The target was an NlpE C-terminal OB domain-containing protein from a Rhodobacterales bacterium: MIKKLLVVSGLLLSGCSSLDQNPTRMTGAYVFGHEVRSFHPCGSSKAYWAVLPEAEAKRLNNLSLKKAQRTGKPYQPVFVDLTGHLRPSENEQGFAADYDAVLMVATVHAAQNAIPAGCVVSTGN

The starting design was a 66-residue minibinder: QVSFPAAPPRRLEAIEAPPRDLTVEFEPGEDGPSFRAKTPEGEPVIVFAFPDGDRVKLYIYRLRRN

A model of the two together, with the target as the first chain:
């Protein structure tokens, strides 16, 4: 419980004993629109603010926006398979600070409009 | 087959615009068929406008109040 321990850092680690922040492969839903650039991992209630390399951002944003235009519904998710790592969101400005973490995307392996039936993601807030 | 619902994004909530009291200040956004606007009380909102036959369907969002 991070909030409970405000004393010196403790011991342990809050530090990270996580391995070397190696990028992790994830699948989930990506959404783009005004004030939104989010990734929602399959099978999780988490939502991350996504930071992507420029070329991948342009491609995924276009997929999300075109899906919204085609369906007539805002904020439409597209399915992505990516590798990236998480960093804390608490130091971010704007809407990113309200997410569970910031996902720093290294590679987008695949993207498609349809979300597979086995990929259950959280709805907004 | 499962799709992500069109639920409001985090920190935004959908609202129904008053029929004739919404004052829209159009400034093109980067997000296709959407733009920023203000309510008559001056509250910033995001508006999506989609063609729907001979009509237009609107979705309006504002910052969620805490």
């Amino acid at each position: 419980m991070i909030k409970k321990l405000l004393v010196v850092s403790g011991l342990l680690l809050s530090g990270c004993s996580s391995l070397d922040q190696n990028p992790t492969r994830m699948t989930g839903a990506y959404v783009f629109g005004h004030e939104v650039r989010s990734f929602h991992p399959c099978g999780s209630s988490k939502a991350y603010w996504a930071v992507l390399p420029e070329a991948e951002a342009k491609r995924l944003n276009n997929l999300s926006l075109k899906k919204a235009q085609r369906t007539g519904k805002p904020y439409q998710p597209v399915f992505v398979d990516l590798t990236g790592h998480l960093r804390p969101s608490e130091n971010e400005q704007g809407f990113a600070a309200d997410y569970d973490a910031v996902l720093m995307v290294a590679t987008v392996h695949a993207a498609q409009n349809a979300i597979p039936a086995g990929c259950v993601v959280s709805t907004g807030n | 087959q499962v799709s992500f619902p069109a639920a409001p994004p985090r920190r935004l909530e959908a609202i129904e615009a008053p029929p004739r009291d919404l004052t829209v200040e159009f400034e093109p956004g980067e997000d296709g068929p959407s733009f920023r606007a203000k309510t008559p009380e001056g509250e910033p909102v995001i508006v999506f406008a989609f063609p729907d036959g001979d009509r237009v369907k609107l979705y309006i969002y504002r910052l969620r109040r805490n």

At the site, the binder's strands presented aromatic side chains to a target loop running through Gly72, Lys73, Pro74 and Tyr75, and polar ones to the target's His34 and Glu35. The binder's proline-rich N-terminal loop stretched from target Val31 and Pro77 to an acidic patch at Asp98 and Asp100.

All structures and changes in binding described here were computed, not measured. Each variant was made from the best design so far, called the reference, and compared with it. Mutations always refer to the binder.

The short version for Y59E was that binding was predicted to worsen. In the binder's fourth strand, Tyr59 had hydrogen-bonded to the backbone of target Gly72 and rested against Lys73 and Pro74. The variant could not be placed reliably on the target, so its contacts were unknown. Glutamate might in principle pair with a lysine, but it probably could not replace the ring's broad surface or the hydroxyl's ability to donate a hydrogen bond.

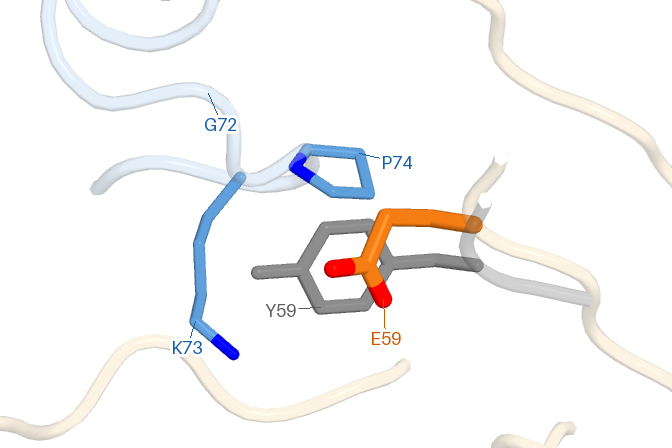
Y59E is shown beside target Gly72, Lys73 and Pro74, with the old side chain gray, the new one orange and target residues blue. These views use one predicted model apiece and draw its polar contacts as dashes; the description keeps to bonds found in a majority of the models.

For I46V with F48H, the computed binding outlook was negative. Both positions lay in the third strand, where Ile46 had touched target His34 and Phe48 had covered Pro74 and Tyr75. No dependable structure of the new complex emerged. Shortening one side chain and making the other more polar may have eroded the nonpolar face of the sheet, although the two effects could not be separated.

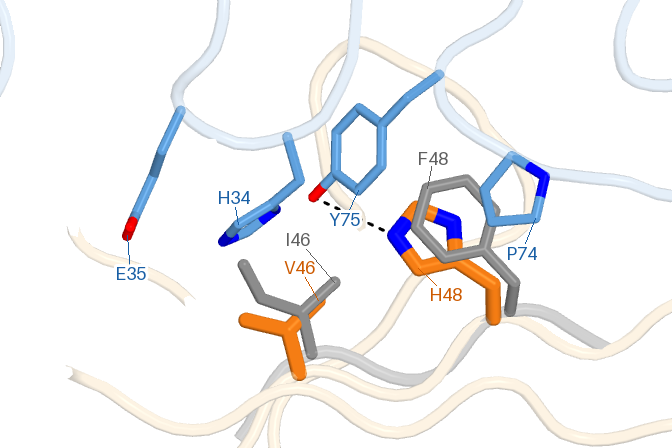
I46V and F48H are shown with target His34, Glu35, Pro74 and Tyr75.

Predicted binding by the F48K variant trailed that of the reference, still the starting design. Where the lysine would sit remained uncertain. Aromatic rings pack well against proline and tyrosine, and a flexible, charged chain was presumably a poor substitute opposite target Pro74 and Tyr75.

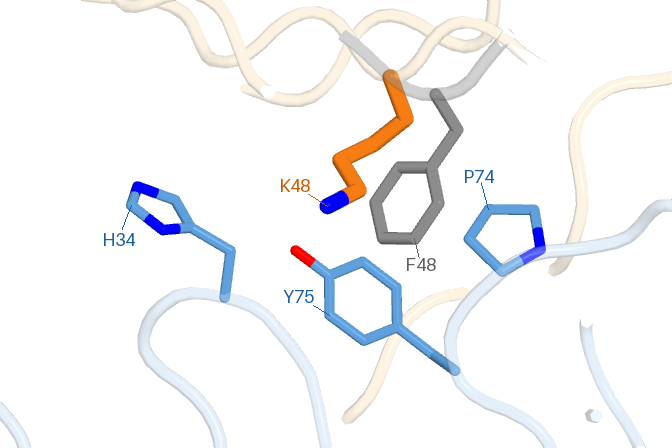
F48K is shown with target His34, Pro74 and Tyr75.

The verdict on L63E was a reduction in modelled binding. Leu63, in the binder's fourth strand, had leaned on target Phe95, whereas the variant had no well-defined binding arrangement. The cost may have come from losing that contact, or from bringing a negative charge toward a hydrophobic residue in an acidic stretch of the target.

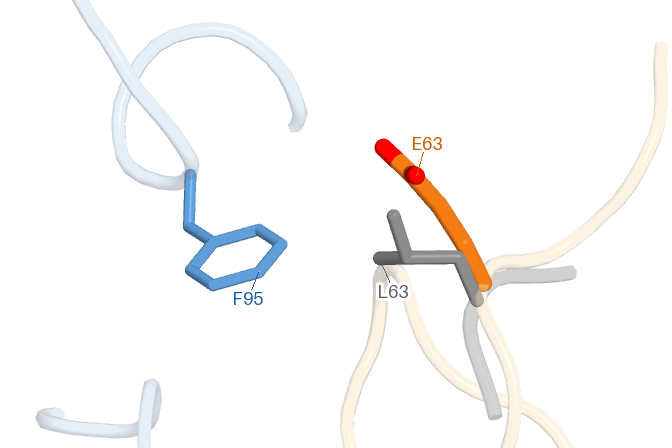
L63E is shown beside target Phe95.

When F48N was introduced into the reference, binding was predicted to weaken. The small amide replaced the ring that had met target Pro74 and Tyr75, and the new contacts could not be assigned. Together with the lysine and histidine variants, this suggested that position 48 needed a sizeable nonpolar surface. The starting design remained the reference.

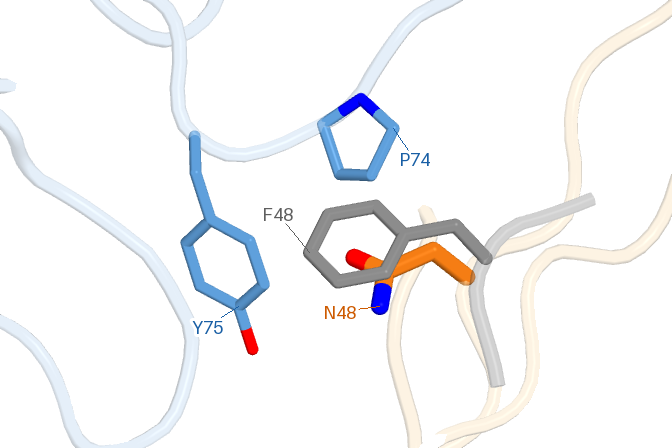
F48N is shown with target Pro74 and Tyr75.

According to the model, A7M likely enhanced binding by a large margin. Ala7, in the binder's N-terminal loop, had only grazed target Thr123 and Gly124. Met7 instead settled among target Ala29, Val31, His40 and Pro77, and its backbone hydrogen-bonded to that of Tyr75. The long, pliable side chain apparently filled a largely nonpolar patch that alanine could not, anchoring the loop.

Nearby, binder Ser3 gained contact with target Thr71 and Lys73, and binder Phe4 formed a backbone hydrogen bond to Gln76. Binder Leu63 parted from target Phe95, suggesting that this contact was dispensable. The A7M variant became the reference.

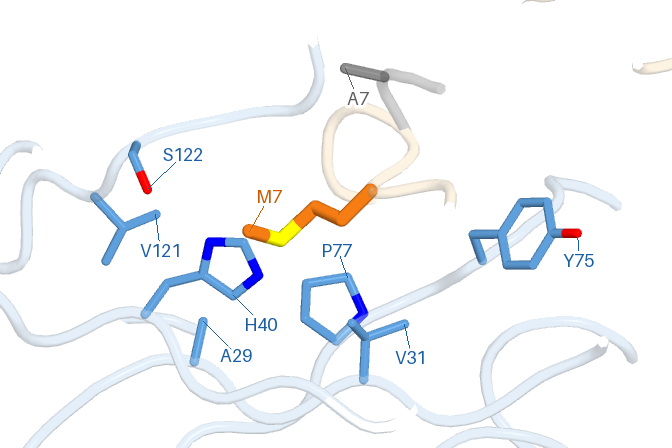
A7M is shown with target Ala29, Val31, His40, Tyr75 and Pro77, the old binder being laid onto the new pose.

In short, P5M was expected to worsen binding. Binder Pro5 had made only glancing contact with target Tyr75, Gln76 and Pro77. Met5 packed against Pro77 and made a backbone hydrogen bond to Gln76, but Phe4 lost its own bond to that residue, and Ser3 left target Thr71 and Lys73. Gains elsewhere, including binder Met7 reaching target Val121, did not compensate. Proline may have served mainly to shape the loop for its neighbors.

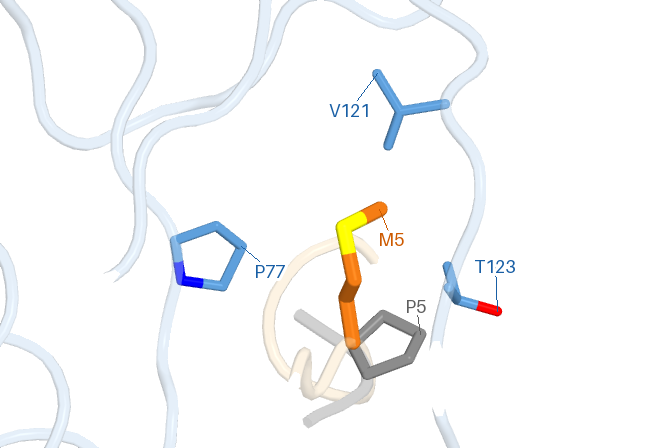
P5M is shown with target Pro77, Val121 and Thr123.

With P8R and P9M together, the predicted outlook for binding was strongly negative. Both binder prolines had lain against target Tyr75, and Pro9 had also met Glu35, Val36 and Phe95. The variant gave no trustworthy placement. Replacing consecutive prolines probably removed both a close-fitting surface and the stiffness of the loop, but neither mutation could be blamed individually.

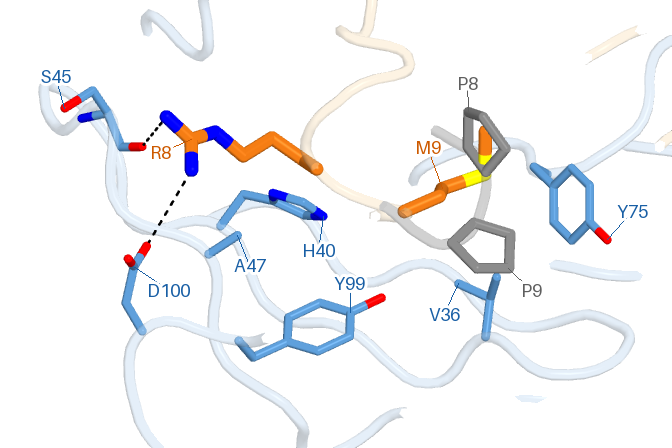
P8R and P9M are shown with target residues including Val36, His40, Tyr75, Tyr99 and Asp100.

Modelled binding by the variant carrying M7P and R10D fell far behind that of the reference. Besides the nonpolar contacts of Met7, the reference had binder Arg10 packing against and hydrogen-bonding with target Asp98 and Tyr99, and forming a salt bridge to Asp100. The variant's position was unresolved. Proline lacks methionine's reach and a backbone NH, while aspartate would face like charges, so either mutation could have done the damage.

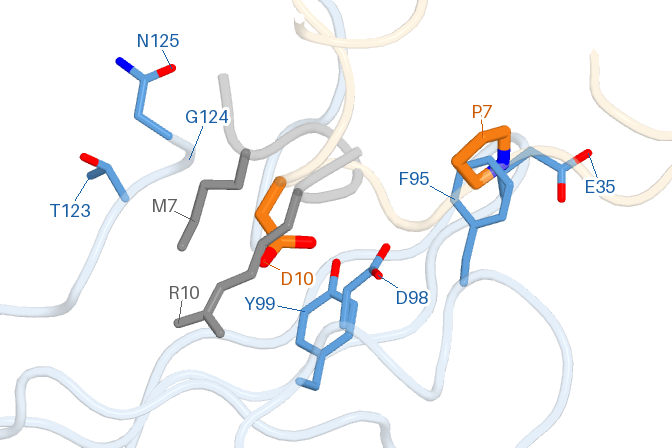
M7P and R10D are shown with the variant laid onto the earlier design's pose, near target residues including Phe95, Asp98, Tyr99 and Thr123.

The computed verdict on G32Y was improved binding. Gly32, in the loop before the binder's second strand, had scarcely reached target Leu65. Tyr32 spread across the target's Phe32, Gly33, His34 and Leu65, plausibly covering surface that glycine had left open. Binder Asp31 lost its hold on target His34, while binder Glu27 gained a hydrogen bond to it. Binder Pro33 also met target Ala68, and Tyr59 hydrogen-bonded to target Lys73. G32Y joined A7M in the reference.

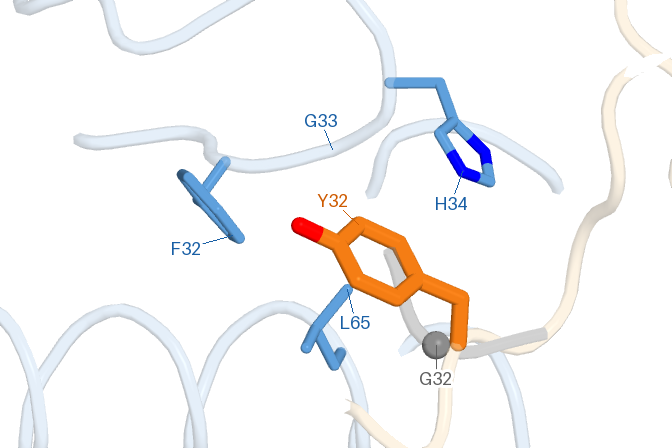
G32Y is shown with target Phe32, Gly33, His34 and Leu65.

When F4W was introduced into this reference, predicted binding weakened. In the N-terminal loop, Trp4 kept phenylalanine's packing against target Pro77, Ile115 and Val121 and its backbone hydrogen bond to Gln76. The differences lay elsewhere: binder Met7 exchanged target Ala29 for Thr123, Ser3 lost target Lys73, and Glu27 lost its bond to target His34. The larger ring may have nudged the loop without finding new partners of its own.

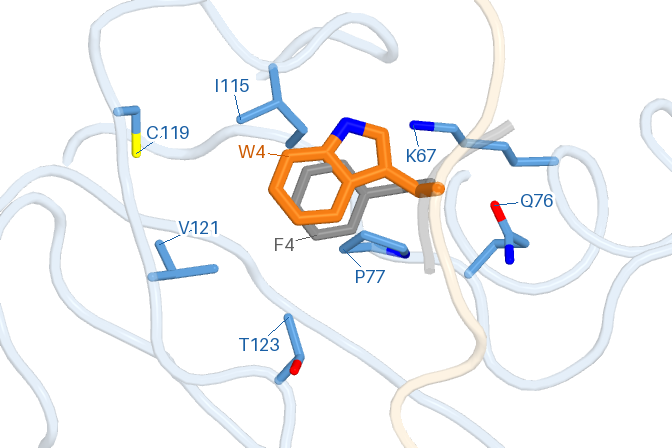
F4W is shown with target residues including Gln76, Pro77, Ile115 and Val121.

By the model's account, E27T with I60V likely enhanced binding. The binder's loop residue Glu27 had hydrogen-bonded to target His34, whereas Thr27 made no lasting contact. Position 60, in the fourth strand, had no persistent target partner as either isoleucine or valine. The contacts did not explain the gain, and neither mutation was tested alone. Both were carried into the reference.

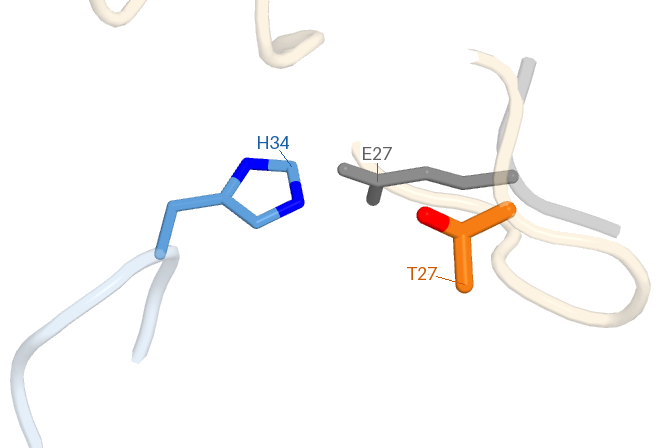
E27T is shown with target His34.

The short version for S34Y was much worse predicted binding. Ser34, in the binder's second strand, had hydrogen-bonded to target His34, and tyrosine replaced that bond with packing. Binder Ser3 and Tyr59 gained contacts around target Lys73, but binder Ala6 lost target Pro74, and Pro9 and Leu12 both lost target Phe95. A bulky ring in a space suited to serine may have disturbed the fit across the interface.

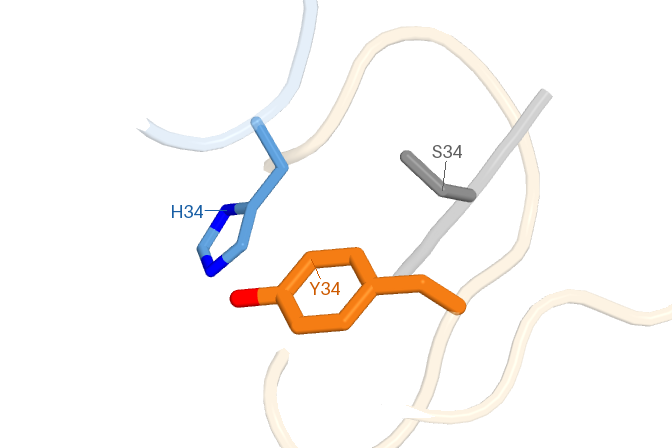
S34Y is shown beside target His34.

For P5E with F35Y, the modelled binding outlook was unfavorable. Unlike the lightly touching proline, binder Glu5 packed against and hydrogen-bonded to target Thr123. Position 35, in the second strand, merely brushed target His34 with either ring. Meanwhile binder Arg36 lost its packing against His34, and Tyr59 its hydrogen bond to target Lys73. The result fitted a structural role for Pro5, although F35Y might have contributed.

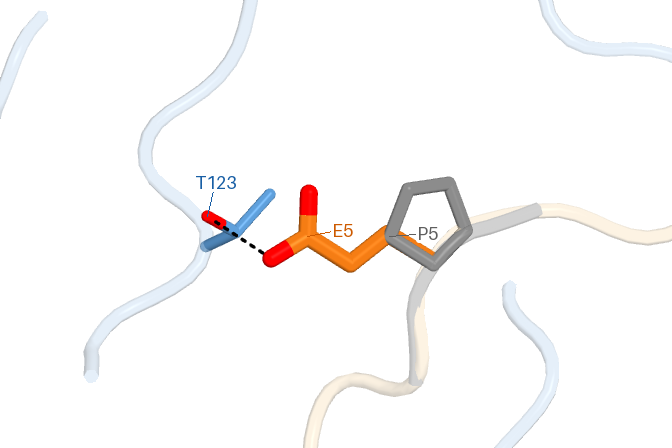
P5E is shown beside target Thr123.

Computed binding by the R10H variant lagged far behind that of the reference. The loop arginine had engaged target Asp98, Tyr99 and Asp100, and with histidine no reliable complex was obtained. Being shorter and mostly uncharged at neutral pH, histidine was probably unable to sustain the salt bridge to Asp100.

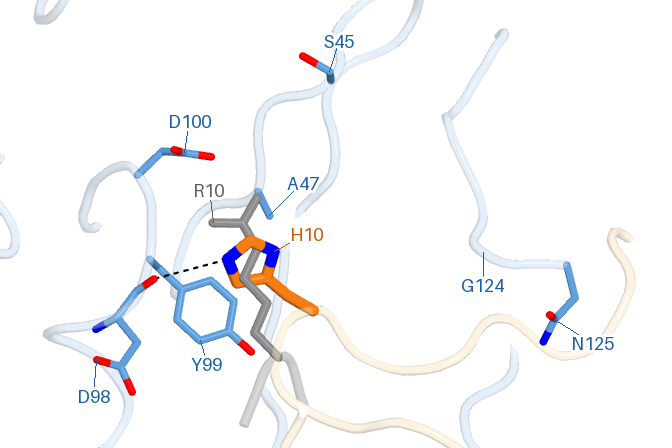
R10H is shown with target residues including Asp98, Tyr99 and Asp100.

The verdict on R10L was a large drop in predicted binding. Leu10 kept none of arginine's contacts with the acidic patch, and the binder shifted on the target. Binder Leu12 now met target Tyr75, and Asp31 formed a salt bridge with target Arg37, but Ser3 lost target Thr71 and Lys73, and Phe4 its bond to Gln76. Hydrophobic bulk apparently could not stand in for arginine's charge and reach, and the reference was retained.

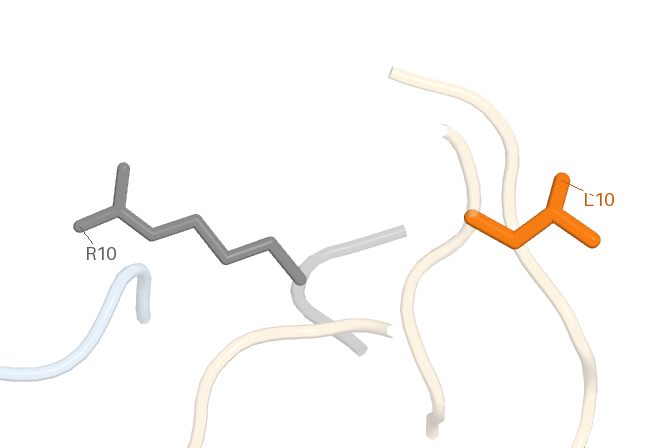
R10L is shown with the old binder laid onto the new pose and no target residue close enough to be drawn.

The best design combined A7M, E27T, G32Y and I60V. It had a confidently modelled interface and was predicted to bind far better than the starting design.

Its sequence was: QVSFPAMPPRRLEAIEAPPRDLTVEFTPGEDYPSFRAKTPEGEPVIVFAFPDGDRVKLYVYRLRRN

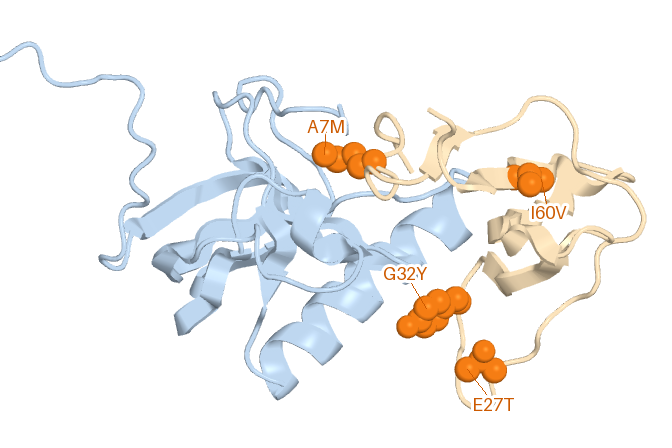
The whole final complex is shown with the target pale blue, the binder pale orange and the side chains that differ from the start as orange spheres.

The predictions favored a binder whose N-terminal loop was secured by complementary kinds of chemistry. Position 7 was best served by a long nonpolar side chain, methionine, against target Ala29, Val31, His40 and Pro77. Position 10 called for arginine, long and positively charged, at target Asp98, Tyr99 and Asp100. Around these anchors, the favored loop kept phenylalanine at position 4 and prolines at 5, 8 and 9.

Across the rest of the binder, the predictions favored aromatic rings at positions 48 and 59 against the target loop around Pro74, tyrosine at 32 over target Phe32 and Leu65, and a small hydrogen-bonding serine at 34 facing target His34. Thr27 and Val60 were favored as a pair, for no evident reason at the interface. The changes to avoid were polar or charged replacements at 48, glutamate at 59 or 63, larger rings at 4 or 34, removal of those loop prolines and loss of Arg10. Added bulk improved predicted binding where an alanine or glycine had left nearby target surface uncovered, but new contacts alone were no assurance of a better design.